Target: STAS/SEC14 domain-containing protein from Cytophagales.

Target sequence: MPHTLINSFGKPYLITEWDEANQWLYNRWMGLLSTENVIQGAVEGLNLMQQTGATAILNDNREVTGSWNQANEYLAQEWMPRAVALGLRRFAHVLAPGIFAQMSAEQLHVHVGSQFEMQLFNDLDTARQWLQAARLATSA

Starting minibinder sequence: NKAERARLKKQIKYAKDLIEMDEKEYDDVKKFGEKTGSAEIKKVAAAFMDKLAKIVDKLQKLHDKLVKEYNAVN

Structure prediction before any mutation:
Amino acid sequence: MPHTLINSFGKPYLITEWDEANQWLYNRWMGLLSTENVIQGAVEGLNLMQQTGATAILNDNREVTGSWNQANEYLAQEWMPRAVALGLRRFAHVLAPGIFAQMSAEQLHVHVGSQFEMQLFNDLDTARQWLQAARLATSA
Amino acid sequence: NKAERARLKKQIKYAKDLIEMDEKEYDDVKKFGEKTGSAEIKKVAAAFMDKLAKIVDKLQKLHDKLVKEYNAVN
């Protein structure tokens, strides 16, 4: 069942769910995101990883309309070590439109280093294919 | 009443937090555009700054409306 997080204006900003068939967490972010929204969503993701054993995340930012750059320090310093400890191996990031969204995601990717595999995508289907291919290779 | 004031106060803070984040991004994009030697990147930066300015303007108007509502609740 999807988990929906609601901002202070009463609007959803994250829908996150376990995709049991594909064995990944699907995060769909939307709208304007405060640092608190990103932190709460990241914490929910960690809770779902612990509950499901997920080792892959499909992170979909296509509907994000504002900046989230200020959250990168939290993600690097707090979220990444916890996600790695829970078994995260692959993170597919589907970009919001525009070069500055790409630059923000690349800054996050630099912080990942070798902790897990992170890839940036312009569309959801290519991101799904990358995660599916990696899963099959592990299973072989 | 207490519940209405508490809700409005939370919404005012949320709007303010979003404004601060988008104003900082505006400044960061401006600095990036000033440092680049690429005319194309300067143009993309200016377009994104315009988008951010419109977001901030809309949020500022919403913030001010929420403050008026807060002050009207006794």

All structures here, and all gains, losses and ties in binding, are computed estimates rather than measurements.

## Variant 1: I55->Y

If I55->Y is made in the binder, binding is likely to be poorer than with the starting design, which stays the running best. I55, on helix 2, rests against target L32. The tyrosine variant cannot be placed reliably on the target, so its contacts are unknown, but a large ring may fit badly beside that leucine.

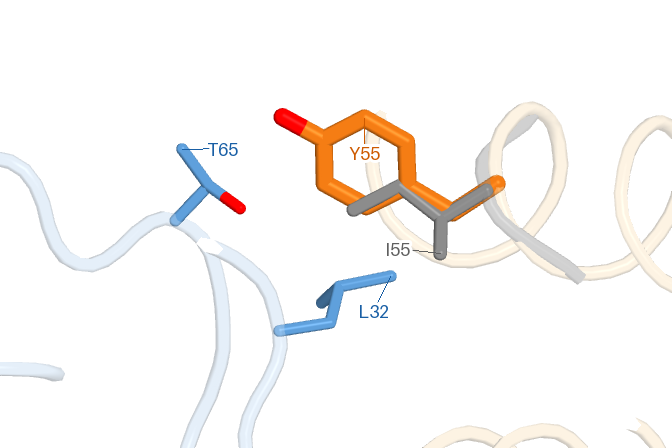
I55->Y near target L32 and T65, with the old side chain gray, the new one orange and target residues blue. Throughout, dashed lines are the polar contacts of just the one model drawn; only those that persist from model to model count as bonds in the text.

## Variant 2: M21->Y

With M21->Y, the predicted association deteriorates sharply. M21, on helix 1, lies against target S34, T35 and Q70. No dependable model of the new complex emerges; a rigid ring may be too bulky for this space.

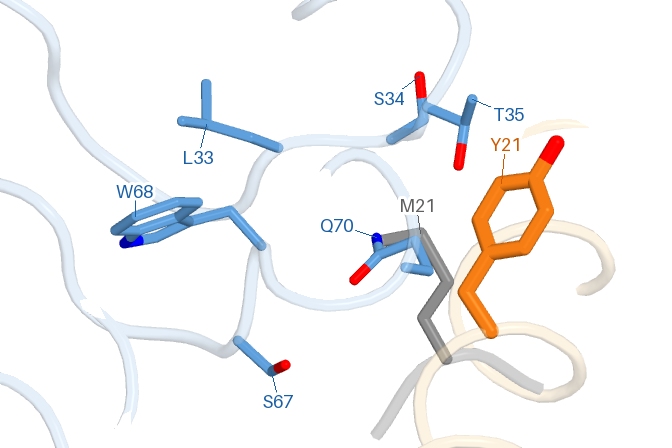
M21->Y among target L33, S34, T35, S67, W68 and Q70.

## Variant 3: Q11->H

As a result of Q11->H, much predicted affinity is lost. Q11, on helix 1, hydrogen-bonds to the backbone of target S8 and touches target F9. How the variant docks is uncertain, but histidine may lack the reach and flexibility to make that bond.

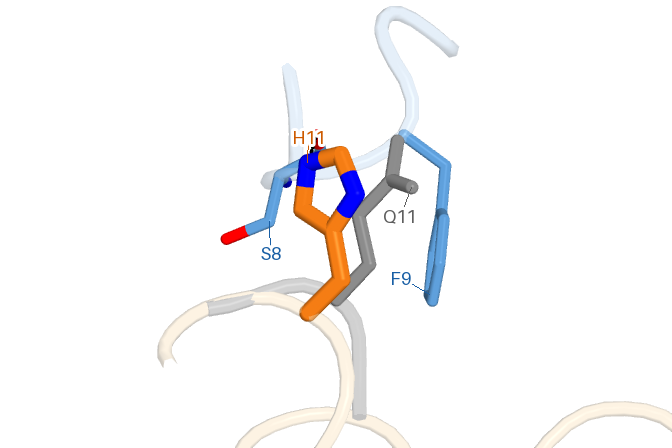
Q11->H beside target S8 and F9.

## Variant 4: V44->E

The affinity prediction for V44->E is a large improvement over the running best. V44, on helix 2, only grazes target I99 and F100, whereas glutamate settles against I99. Elsewhere, binder A15 gains contact with target F9. The longer side chain plausibly lays its methylenes on the isoleucine while leaving its charge in water. The edit is carried forward.

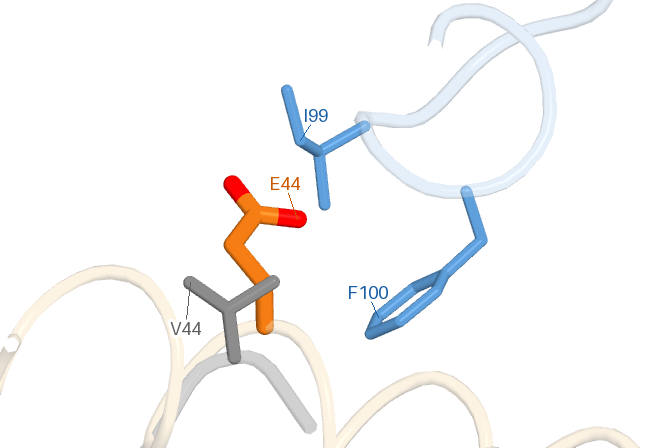
V44->E beside target I99 and F100.

## Variant 5: E25->L

After E25->L, the binder is expected to show a large loss in affinity. E25, on helix 1, hydrogen-bonds to target S67 and N69. Leucine still touches S67 but can make neither bond, which probably explains the decline. Other contacts come and go, with the losses including the bond from binder K51 to the backbone of target T65.

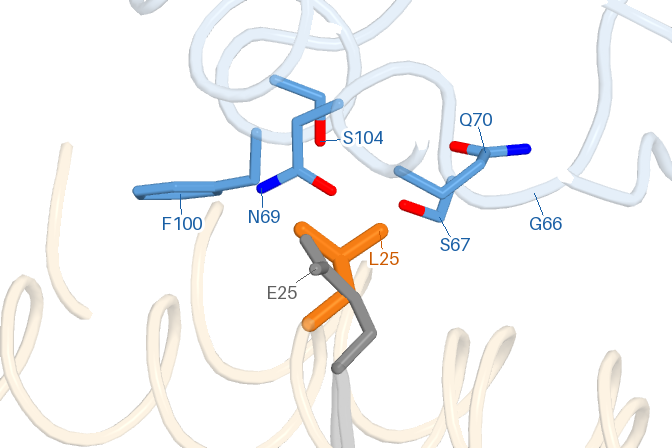
E25->L with target G66, S67, N69, Q70, F100 and S104.

## Variant 6: K10->L

Relative to the running best, K10->L leaves the modelled association about the same. Lysine and leucine alike merely brush target S8 from helix 1, suggesting that the charge matters little here. The edit is not kept.

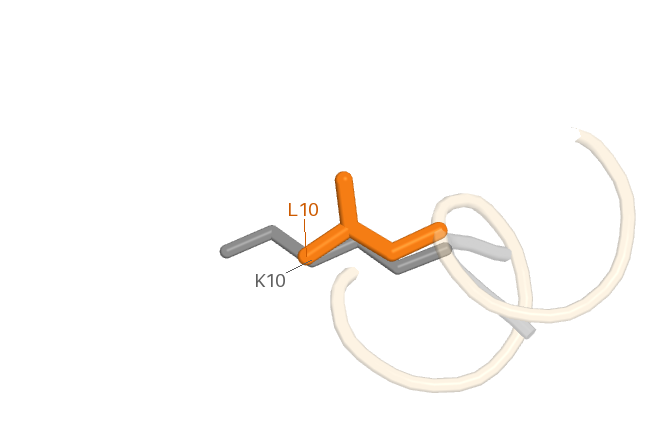
K10->L, with no target residue near enough to be drawn.

## Variant 7: E25->H

If E25->H is made, binding is predicted to be poorer. Histidine stays against target S67, but the hydrogen bonds to target S67 and N69 disappear, as they do with leucine. Polarity alone seems insufficient: the site probably needs the reach and paired oxygens of glutamate.

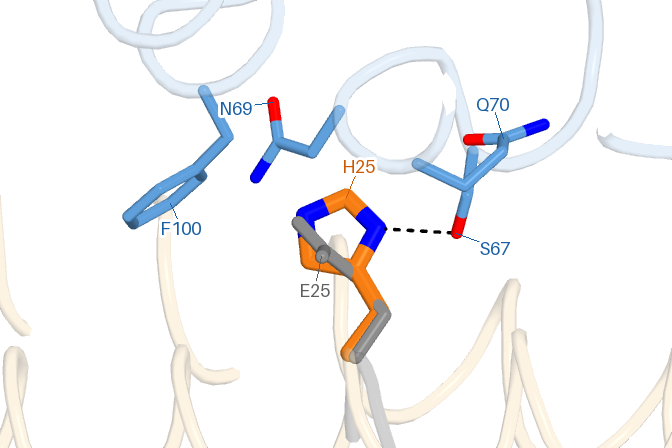
E25->H with target S67, N69, Q70 and F100.

## Variant 8: L18->E

With L18->E, the computed association deteriorates greatly. L18, on helix 1, sits against target L32 and S34 in the running best. The variant yields no trustworthy bound structure, though burying a carboxylate beside the target's leucine would likely be costly.

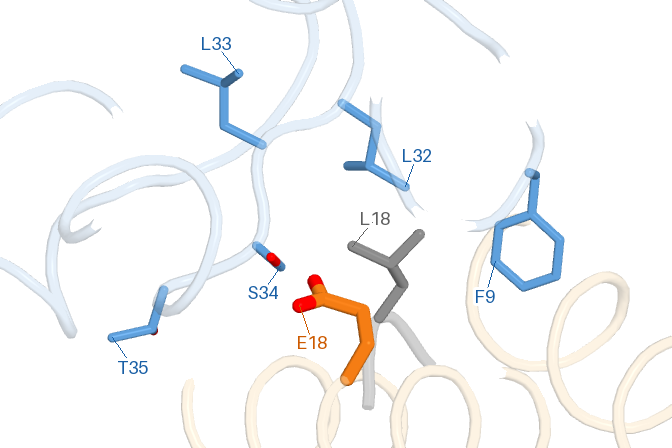
L18->E near target F9, L32, L33, S34 and T35.

## Variant 9: K51->L

As a result of K51->L, predicted affinity is neither gained nor lost to any clear degree. K51, on helix 2, touches target T65 and hydrogen-bonds to its backbone, while leucine makes no lasting target contact. The bond appears dispensable, perhaps because water competes for it. The running best retains K51.

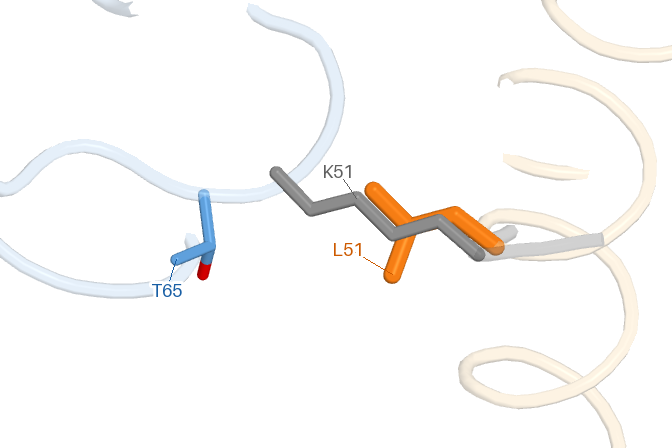
K51->L beside target T65.

## Variant 10: L62->I + L66->I

For L62->I + L66->I, the affinity estimate shows no real departure from the running best. On helix 2, position 62 still meets target F9 and position 66 still only skims it. Either aliphatic shape seems adequate beside this ring, and neither edit is adopted.

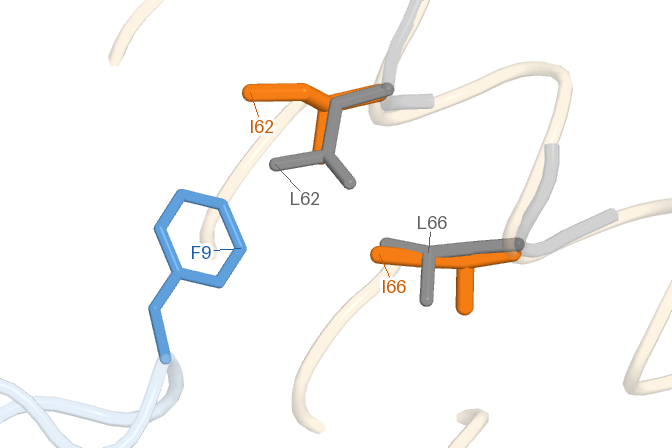
L62->I + L66->I beside target F9.

## Variant 11: Y14->H

After Y14->H, the binder is expected to roughly match the running best in affinity. Y14, on helix 1, covers target N7, S8, F9, S34 and N37 and hydrogen-bonds to both asparagines. Histidine keeps contact with N7, S8 and F9 without those bonds, and binder Q11 gains packing against target S8. A ring against this loop may matter more than the hydrogen bonds. Y14 stays.

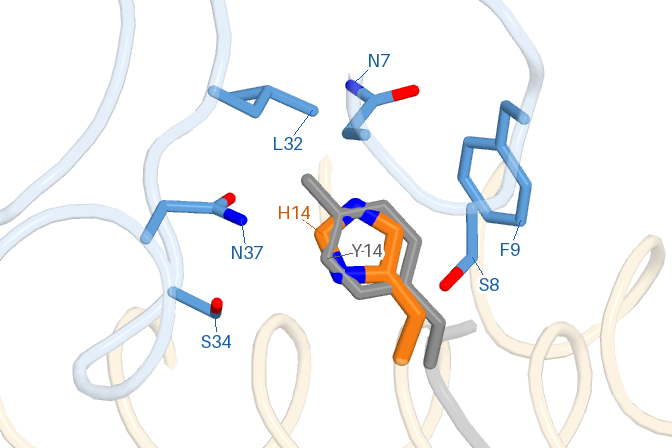
Y14->H with target N7, S8, F9, L32, S34 and N37.

## Variant 12: D22->L

Relative to the running best, D22->L does not appreciably alter the predicted association. D22, on helix 1, hydrogen-bonds to the backbone of target S67; leucine leans on target L32 instead. Binder E25 also loses its bond to target N69, and binder L59 its contact with target L32. The new nonpolar contact may offset these losses. The edit is set aside.

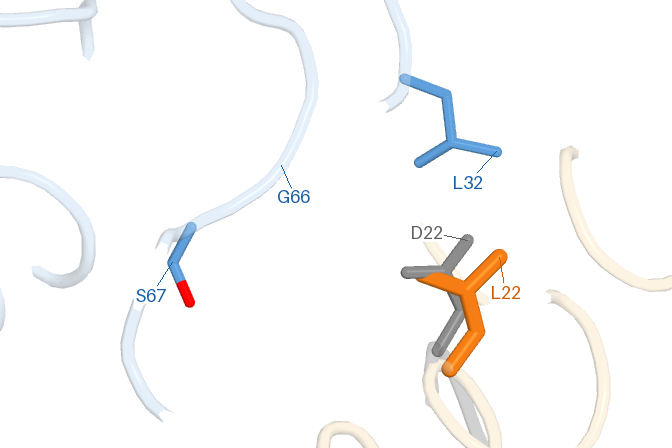
D22->L near target L32, G66 and S67.

## Variant 13: K10->N + D22->N

If K10->N + D22->N is made, binding is predicted to be better, and both edits enter the running best. Binder N10 only brushes target S8, as lysine does, and binder N22 preserves the bond to the backbone of target S67. Two charges become neutral amides, but the unchanged contacts do not explain the gain, and neither edit can be credited alone.

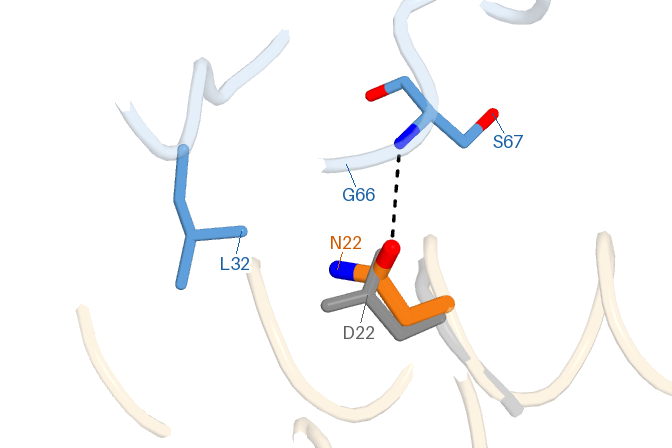
D22->N near target L32, G66 and S67.

## Variant 14: Y14->A + F32->L

With Y14->A + F32->L, the modelled association deteriorates. Alanine gives up the hydrogen bonds to target N7 and N37 and touches only target F9. Farther along helix 1, the new leucine keeps phenylalanine's contacts with target F100 and M103. Since histidine is tolerated at position 14, losing the ring there is a plausible cause, although neither edit is tested separately.

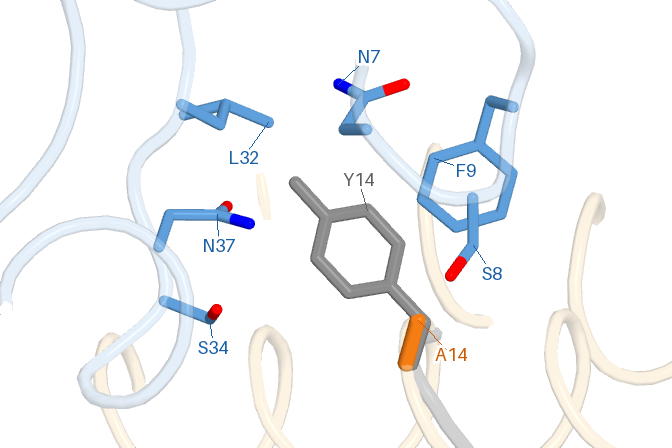
Y14->A with target N7, S8, F9, L32, S34 and N37.

## Variant 15: M21->I

As a result of M21->I, predicted affinity is gained. In the running best, methionine touches target L33, S34, T35 and Q70. Isoleucine keeps S34 and Q70 and trades the others for target S67, while binder K51 gains packing against target T65. A compact, less flexible side chain may fit this space better, consistent with the poor result for tyrosine. The edit is carried forward.

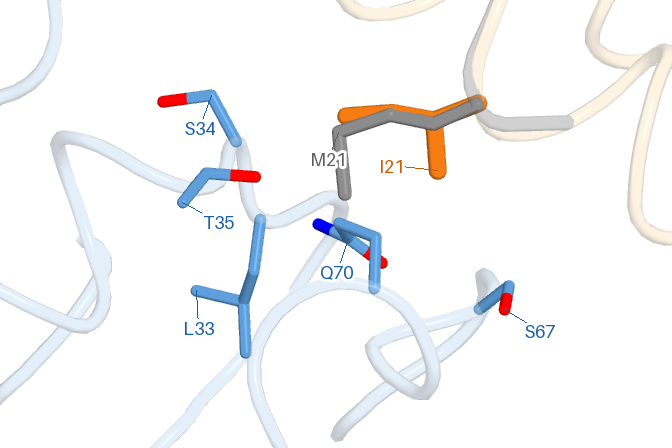
M21->I among target L33, S34, T35, S67 and Q70.

## Variant 16: L18->A + V29->A

The affinity prediction for L18->A + V29->A is a steep decline from the running best. On helix 1, A29 still reaches target F100, but A18 loses leucine's hold on target L32, L33 and S34. Binder Y14 also leaves target S8 and exchanges its bonds to target N7 and N37 for one to the backbone of target L32. Together with L18->E, this suggests that position 18 needs nonpolar bulk, though V29->A may contribute.

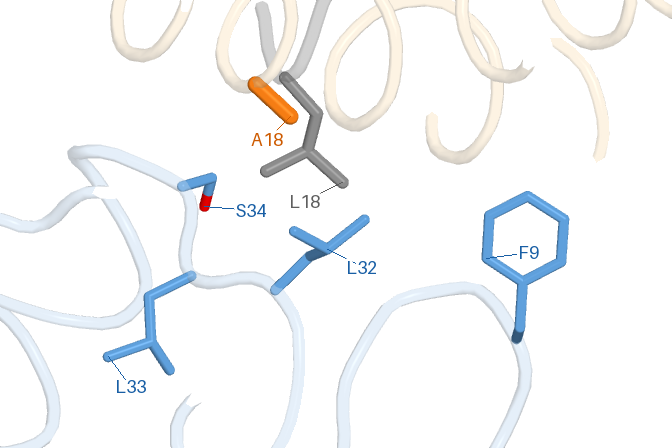
L18->A near target F9, L32, L33 and S34.

## Overall result

The best design carries K10->N + M21->I + D22->N + V44->E and is predicted to bind far better than the start, with a confidently modelled interface.

Final sequence: NKAERARLKNQIKYAKDLIEINEKEYDDVKKFGEKTGSAEIKKEAAAFMDKLAKIVDKLQKLHDKLVKEYNAVN

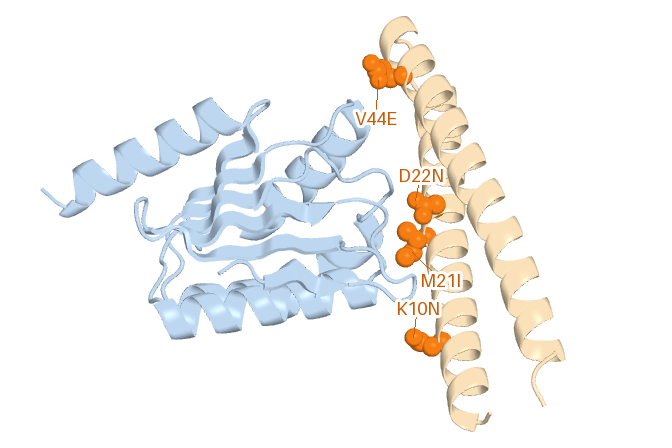
The whole final complex, with the target pale blue, the binder pale orange and side chains that differ from the start as orange spheres.

## What the target wants

On binder helix 1, the predictions favor glutamine at 11 for the backbone of target S8, a ring at 14 against target N7 to F9, and leucine at 18 against target L32 to S34. Around target S67, they favor compact isoleucine at 21, hydrogen-bonding glutamate at 25, and asparagine at 22 when paired with asparagine at 10.

On helix 2, they favor glutamate at 44 beside target I99 and isoleucine at 55 against target L32. Binder V29, F32, A45 and F48 form a nonpolar surface for target F100, though none is tested alone. Positions 10, 22, 51, 62 and 66 tolerate the aliphatic replacements tried.

The predictions argue against tyrosine at 21 or 55, histidine at 11, negative charge at 18 and giving up the hydrogen bonds at 25. On the evidence of paired edits, alanine at 14 or 18 is also best avoided.